The binder covered a largely nonpolar surface of the ester cyclase from Spirosoma validum, formed by several loops, a short stretch of strand and one helix. The binder itself was a 92-residue minibinder that faced this surface with two helices. All structures and binding outcomes below were computed, and none was measured.

Target sequence: MSLEENKQFMNSFIEEVINKKNLAAADKLVAEDFIEHLPFPGQGPGREGLKFALNSMFIGFPDMNWTVHEQIAEGERVVTRFSWTGTHQGDFMGIPATNKRVDVWGVVIDVVRDNLFSESRIIMDTIGLLQQVGVMA

Starting binder sequence: GVDLTKLTQEEQQKRFIKLLAPMLALQQKAIMNPKLTEEYEGRVAELLNDFMVLHNEFKKTGKVSPDMNKKFYEYKDRYKKLKEEYDKKAAQ

The predicted pose of the binder on its target:
Amino acid sequence: MSLEENKQFMNSFIEEVINKKNLAAADKLVAEDFIEHLPFPGQGPGREGLKFALNSMFIGFPDMNWTVHEQIAEGERVVTRFSWTGTHQGDFMGIPATNKRVDVWGVVIDVVRDNLFSESRIIMDTIGLLQQVGVMA
Amino acid sequence: GVDLTKLTQEEQQKRFIKLLAPMLALQQKAIMNPKLTEEYEGRVAELLNDFMVLHNEFKKTGKVSPDMNKKFYEYKDRYKKLKEEYDKKAAQ
């Protein structure tokens, strides 16, 4: 795929799987042996691990919405600067709902290979998240 | 420390969160420091996974057993040692 097609592929994943809360769509978009280099606590390997991590976030923040701010692509890699918003309305990592609204920035390096989302290295402002839900100063 | 089995469920929950939050912060620090990532990221992740198993057990049962209390303080001690070691190296 072209660099622009790789960017659009990642934008489609964000919209279809994350923003629309459609984990089943990951079966067509994500490699079975997917690698998250910086896994969410408790995230297992592969596509099923990614689905578990996303589901955990959707339980905690049912209105989670990702916004893409910029993207750079080279080779198989797409770098996305994003933020996500949500309301802490469910259990998140054992933290009971606080009903606080969050706005969390992040950067992710994704690999698109063989028309599939194959690898990710994701960083988001976890300390900021904990502060905004009120469990850290 | 305080025997968690003698606390209310609400106070037990607060104790789990009070330990969880700094563990997550240490993980983020380890990921963000390229000189230390290789040594610490996996060690912090292992501790977090162990603690999450214990926290999930608490969420399921709604109470802290004596065995869970022992494990809680074992994990708290592992966190303190790991944090202290990390902070020393990060300051160098």
């Amino acid at each position: 795929m072209s660099l622009e097609e790789n960017k659009q592929f990642m934008n489609s994943f964000i919209e279809e799987v994350i923003n629309k809360k459609n984990l089943a769509a990951a079966d067509k978009l994500v490699a079975e042996d997917f690698i998250e280099h910086l896994p969410f606590p408790g995230q297992g390997p592969g596509r099923e691990g990614l689905k578990f991590a996303l589901n955990s976030m959707f339980i905690g923040f049912p209105d989670m919405n990702w916004t893409v701010h910029e993207q750079i692509a080279e080779g198989e890699r797409v770098v996305t600067r994003f933020s996500w918003t949500g309301t802490h309305q469910g259990d998140f990592m054992g933290i009971p709902a606080t009903n606080k609204r969050v706005d969390v920035w992040g950067v992710v390096i994704d690999v698109v290979r063989d028309n599939l989302f194959s690898e990710s290295r994701i960083i988001m402002d976890t300390i900021g998240l904990l502060q905004q839900v009120g469990v850290m100063a | 420390g305080v025997d968690l089995t003698k606390l209310t469920q609400e106070e037990q929950q607060k104790r789990f969160i009070k330990l969880l939050a700094p563990m997550l912060a240490l993980q983020q620090k380890a990921i963000m420091n390229p000189k230390l990532t290789e040594e610490y990221e996996g060690r912090v992740a292992e501790l977090l996974n162990d603690f999450m198993v214990l926290h999930n057990e608490f969420k399921k049962t709604g109470k802290v057993s004596p065995d869970m209390n022992k494990k809680f303080y074992e994990y708290k001690d592992r966190y303190k040692k790991l944090k202290e070691e990390y902070d020393k190296k990060a300051a160098q």

In the starting model, binder helix 1 lay across the target's M93, I95 and P96 loop, strand residues I123 and M124, helical residues T126, I127 and L130, and terminal V135 and M136. Helix 2 reached the target's loops at G42, D91, M93 and G94. Each trial applied one or more swaps to the parent, the best design at that point, and was compared with it. Swaps always refer to binder residues.

Trial 1 tested P22G, and predicted binding was essentially unchanged. P22, in helix 1, had only grazed target M136, and glycine made no stable contact. Binder Q28 gained contact with target D125. The proline ring appeared to contribute little to the interface, and the starting design remained the parent.

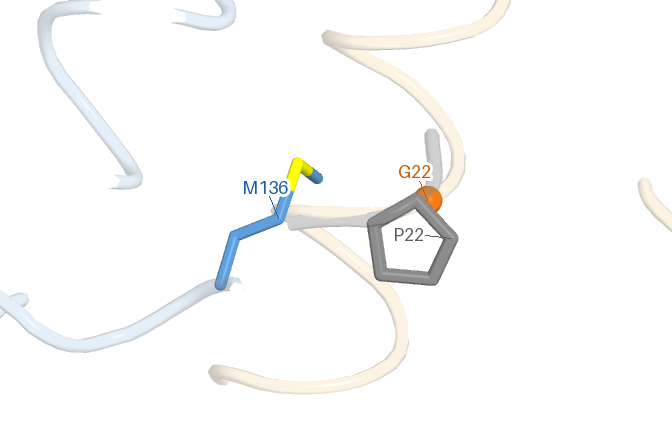
P22G near target M136, with the old side chain in gray, the new one in orange and target residues in blue. The close-ups each come from a single predicted structure, whose polar contacts are dashed; the description keeps to bonds found in a majority of the models.

In trial 2, the A21L/M32A mutant looked like a step backward in predicted binding. Both positions lay in helix 1. Leucine at 21 settled against target L130, V135 and M136, which alanine had only brushed, while M32A gave up the contact with target I123. Binder Q13 gained a hydrogen bond to the target's G94 backbone and binder E41 reached target L38, but binder I17, L20 and A25 lost target V135, M93 and I127, respectively. The larger residue at 21 may have pushed its neighbors away, although the swaps were not tested separately. Neither was kept.

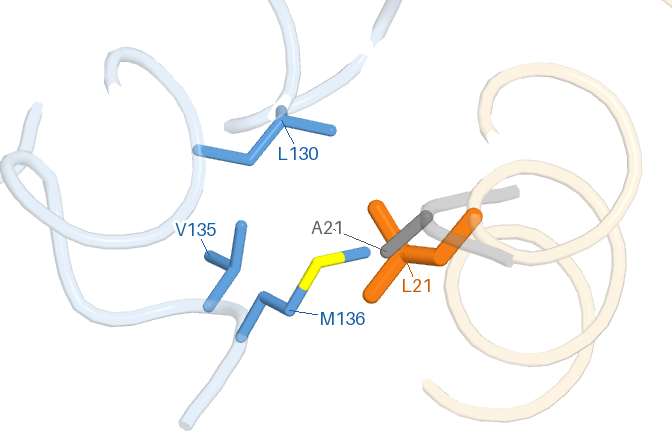
A21L with target L130, V135 and M136.

For trial 3, the model suggested that Q28F/I31V left affinity about where it was. Q28, in helix 1, had hydrogen-bonded to the backbone of target M124, T126 and I127. Phenylalanine could not form those bonds, but it lay against W105 and the whole stretch from M124 to I127. The smaller valine at 31 retained target L38 and I123, and binder E41 again reached L38. Broader packing plausibly offset the lost polar contacts. The parent stayed as it was.

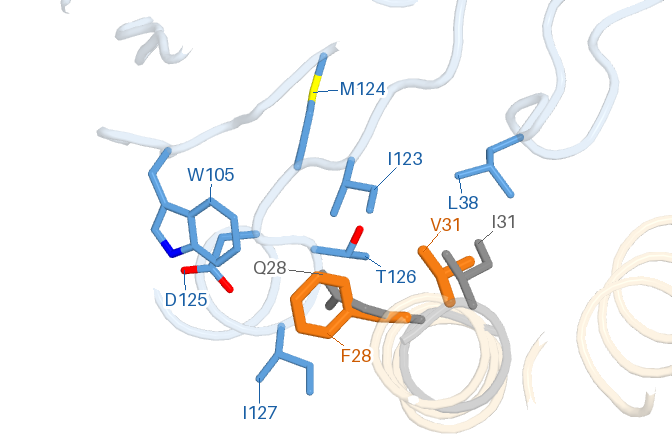
Q28F/I31V with target L38, W105 and residues I123 through I127.

Trial 4 introduced Q13W/H55Y, and predicted binding was severely impaired. In the parent, Q13 in helix 1 rested on target P96, and H55 in helix 2 on G94. The variant could not be placed on the target with confidence, so its contacts could not be interpreted. Larger aromatic side chains may have crowded this loop, but neither swap could be singled out, and both were discarded.

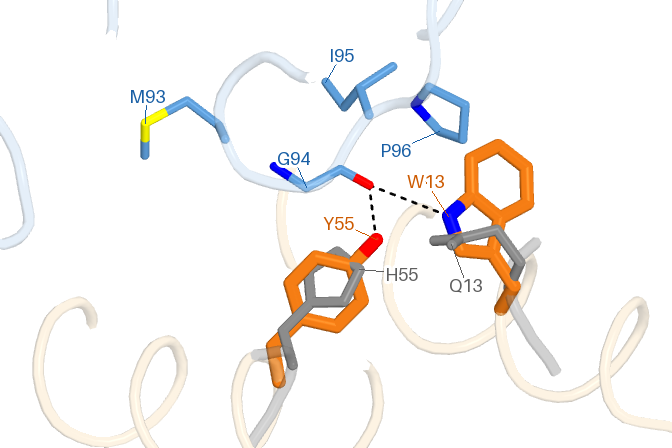
Q13W/H55Y with target M93, G94, I95 and P96.

In trial 5, the P22E mutant looked equivalent to the parent in the prediction. Glutamate, like proline, only skimmed target M136. Together with P22G, this suggested a peripheral position that tolerated very different side chains. The swap was not adopted.

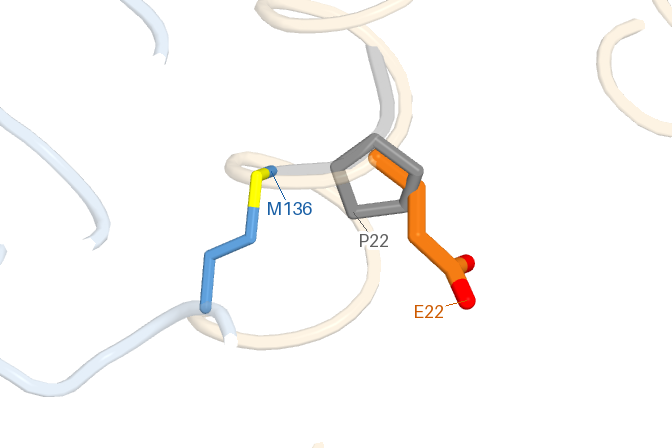
P22E with target M136.

For trial 6, the model suggested that L20K/L24M made little difference to affinity. Both helix 1 leucines had contacted target M93. Lysine at 20 kept that contact and added a hydrogen bond to the M93 backbone, but lost I95. Methionine at 24 kept M93 and L130 and also reached T126. Elsewhere, binder Q13 traded target P96 for a hydrogen bond to the G94 backbone, binder Q28 and L48 gained target D125 and P41, and binder K59 lost G94. Gains and losses apparently balanced, and the parent was retained.

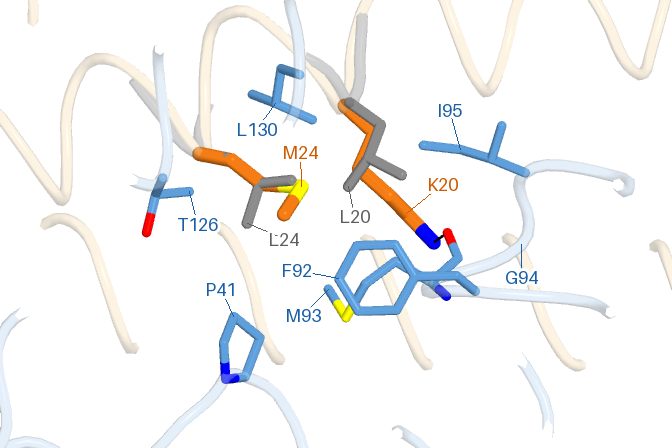
L20K/L24M with target P41, F92, M93, G94, I95, T126 and L130.

Trial 7 tested N49Y, and predicted binding was impaired. The asparagine, in helix 2, had hydrogen-bonded to the backbone of target G42, whereas tyrosine found no lasting contact. Binder L48 and M52 both gained contact with target P41, without making up the difference. A compact amide appeared better suited to this exposed backbone than an aromatic ring, and N49 was retained.

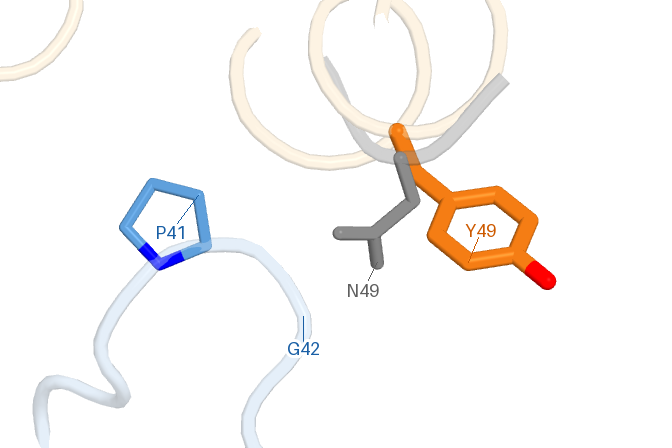
N49Y with target P41 and G42.

In trial 8, the T37D mutant looked like a large improvement in predicted binding. Position 37 lay in the binder loop between helices 1 and 2, and neither residue made stable contact with the target. Binder K29 gained contact with target I127, while Q28 lost its hydrogen bond to the M124 backbone. These shifts did not explain so large a gain, and an indirect effect on the loop's shape or charge remained conjecture. The T37D design became the parent.

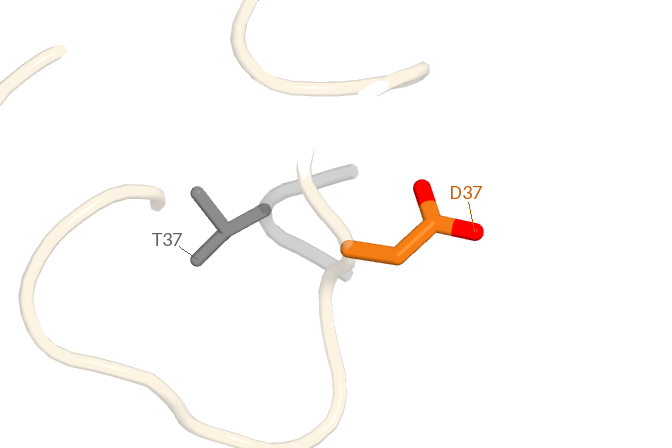
T37D, with no target residue close enough to be drawn.

For trial 9, the model suggested that L20S left affinity lower than before. Leucine had covered target M93 and I95, while serine made only marginal contact with M93. Binder Q28 regained its bond to the target's M124 backbone, but this did not compensate. Serine probably offered too little nonpolar surface beside the methionine, and the swap was dropped.

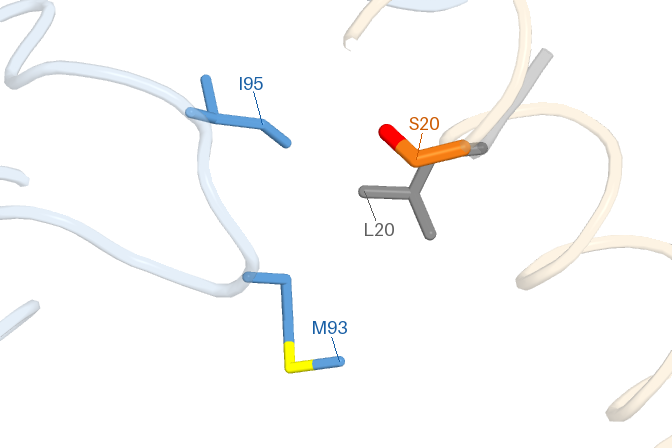
L20S with target M93 and I95.

Trial 10 introduced L24F, and predicted binding was weaker. Phenylalanine retained target M93 and L130 and extended to P41. Binder I17 gained target P96, M52 gained P41, and Q28 recovered the M124 backbone bond. However, binder L20 lost target I95, I31 lost I123, and N49 lost its hydrogen bond to G42. The rigid ring may have shifted both helices on the target, in which case the added contacts came at the expense of overall fit. L24 was kept.

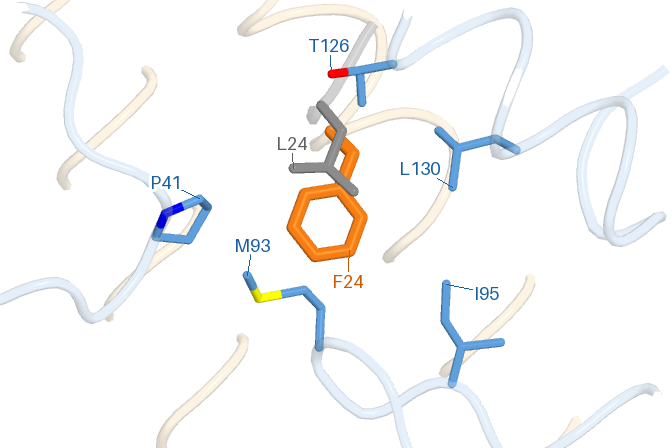
L24F with target P41, M93, I95, T126 and L130.

In trial 11, the P22A/M32E mutant looked like a step forward in predicted binding. Alanine, like proline, only grazed target M136. M32 no longer had stable target contact in this parent, and glutamate made none either. Nearby, binder Q28 gained a hydrogen bond to target D125 while losing its packing against T126, which binder L24 now contacted. Alanine favors a helix more than proline does, and glutamate suits an exposed site, so either swap could have helped indirectly. Their effects were not separated, and both joined T37D in the new parent.

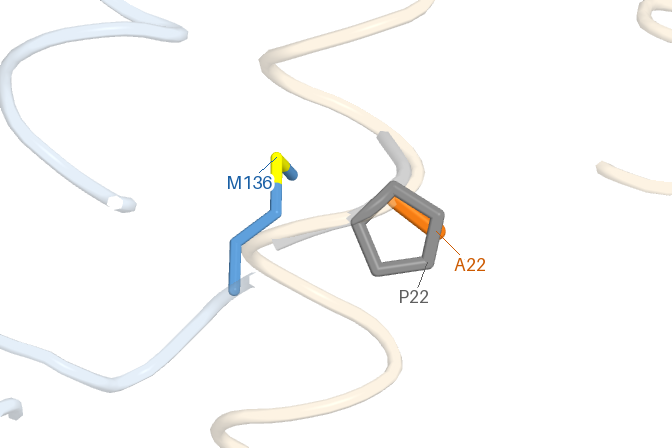
P22A with target M136.

For trial 12, the model suggested that L24T left affinity far lower than before. In this parent, leucine spanned target P41, M93, T126 and L130. The shorter, more polar threonine kept only T126 and L130, and binder A25 and K29 lost target M136 and I127. With the earlier variants, this suggested that position 24 needed a long, nonaromatic hydrophobic side chain to bridge the target's loops and helix. The swap was rejected.

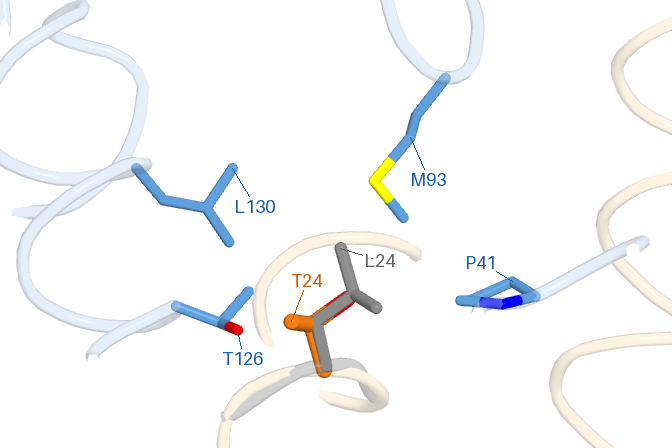
L24T with target P41, M93, T126 and L130.

Trial 13 tested L20T, and predicted binding was improved. Leucine had rested against target M93, which threonine only brushed. On helix 2, however, binder H55 gained a hydrogen bond to the target's G94 backbone, and K59 gained close contact with D91. A smaller residue at 20 may have let this loop settle against helix 2. Size reduction alone was not the explanation, since serine had fared worse than leucine in an earlier parent. L20T was carried forward.

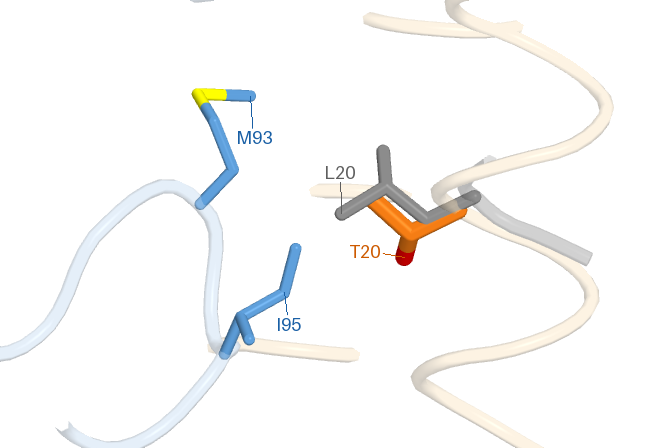
L20T with target M93 and I95.

In trial 14, the K29L mutant looked no different from the parent in predicted binding. Lysine and leucine at this helix 1 position both lay against target I127. The hydrocarbon portion of lysine presumably already supplied the useful contact, and K29 was retained.

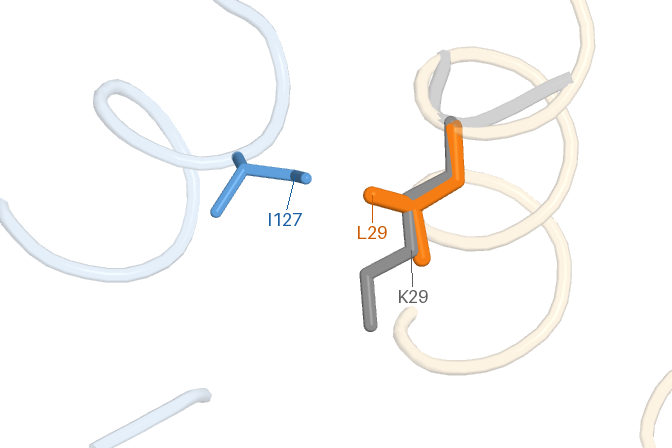
K29L with target I127.

For trial 15, the model suggested that L48H left affinity much lower than before. Histidine, in helix 2, still contacted target P41 as leucine had, but binder K59 lost its packing against target D91. The contacts did not fully account for the size of the decline. A polar ring may have been a poor partner for the proline or disturbed the binder's own packing. The swap was discarded.

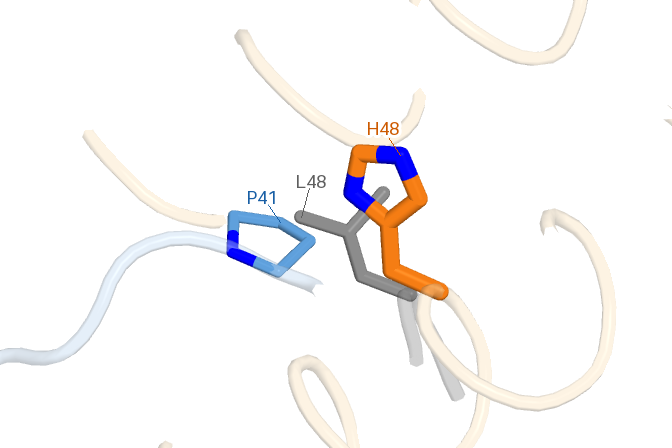
L48H with target P41.

Trial 16 introduced T20S, and predicted binding was impaired. Removing threonine's methyl group eliminated the remaining light contact with target M93. Serine had now fallen short of both leucine and threonine, consistent with a need for some nonpolar surface at this position. T20 was retained.

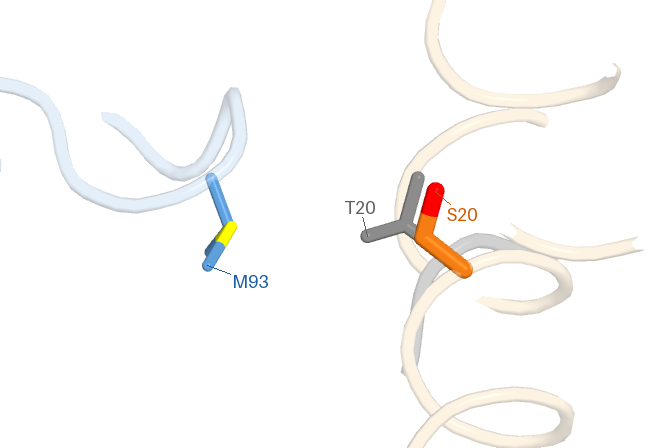
T20S with target M93.

The best design overall was that of trial 13, carrying L20T/P22A/M32E/T37D. Its modelled interface was confident, and its predicted binding was far better than that of the starting design.

Final binder sequence: GVDLTKLTQEEQQKRFIKLTAAMLALQQKAIENPKLDEEYEGRVAELLNDFMVLHNEFKKTGKVSPDMNKKFYEYKDRYKKLKEEYDKKAAQ

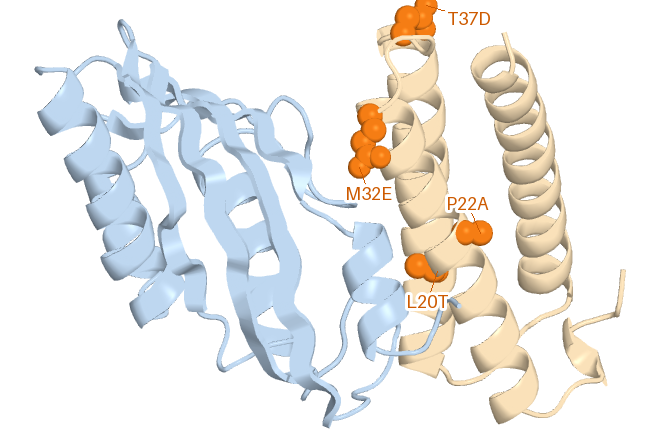
The final complex, with the target in pale blue, the binder in pale orange and side chains that differ from the start as orange spheres.

Overall, the predictions favored a closely fitted nonpolar face on binder helix 1. I17 covered target I95, P96 and V135, A21 met L130, A25 met I127 and M136, and I31 met L38 and I123. L24, between target M93 and L130, was sensitive to shape: methionine was tolerated alongside L20K, but phenylalanine and especially threonine were disfavored. Position 20 did best with threonine, and position 29 accepted lysine or leucine against target I127. Q28 hydrogen-bonded to target D125 and the T126 and I127 backbone, although phenylalanine was tolerated there together with I31V.

On helix 2, the predictions favored nonpolar L48 against target P41 and retained M52 against M93. Polar residues secured the loops, with N49 bonding to the target's G42 backbone, H55 to the G94 backbone, and K59 forming a salt bridge with D91. Outside the direct contacts, the predictions favored aspartate at 37 and the P22A/M32E pair. They argued against serine at 20, histidine at 48, tyrosine at 49, and the A21L/M32A and Q13W/H55Y combinations, and none of the variants that added aromatic bulk improved on its parent.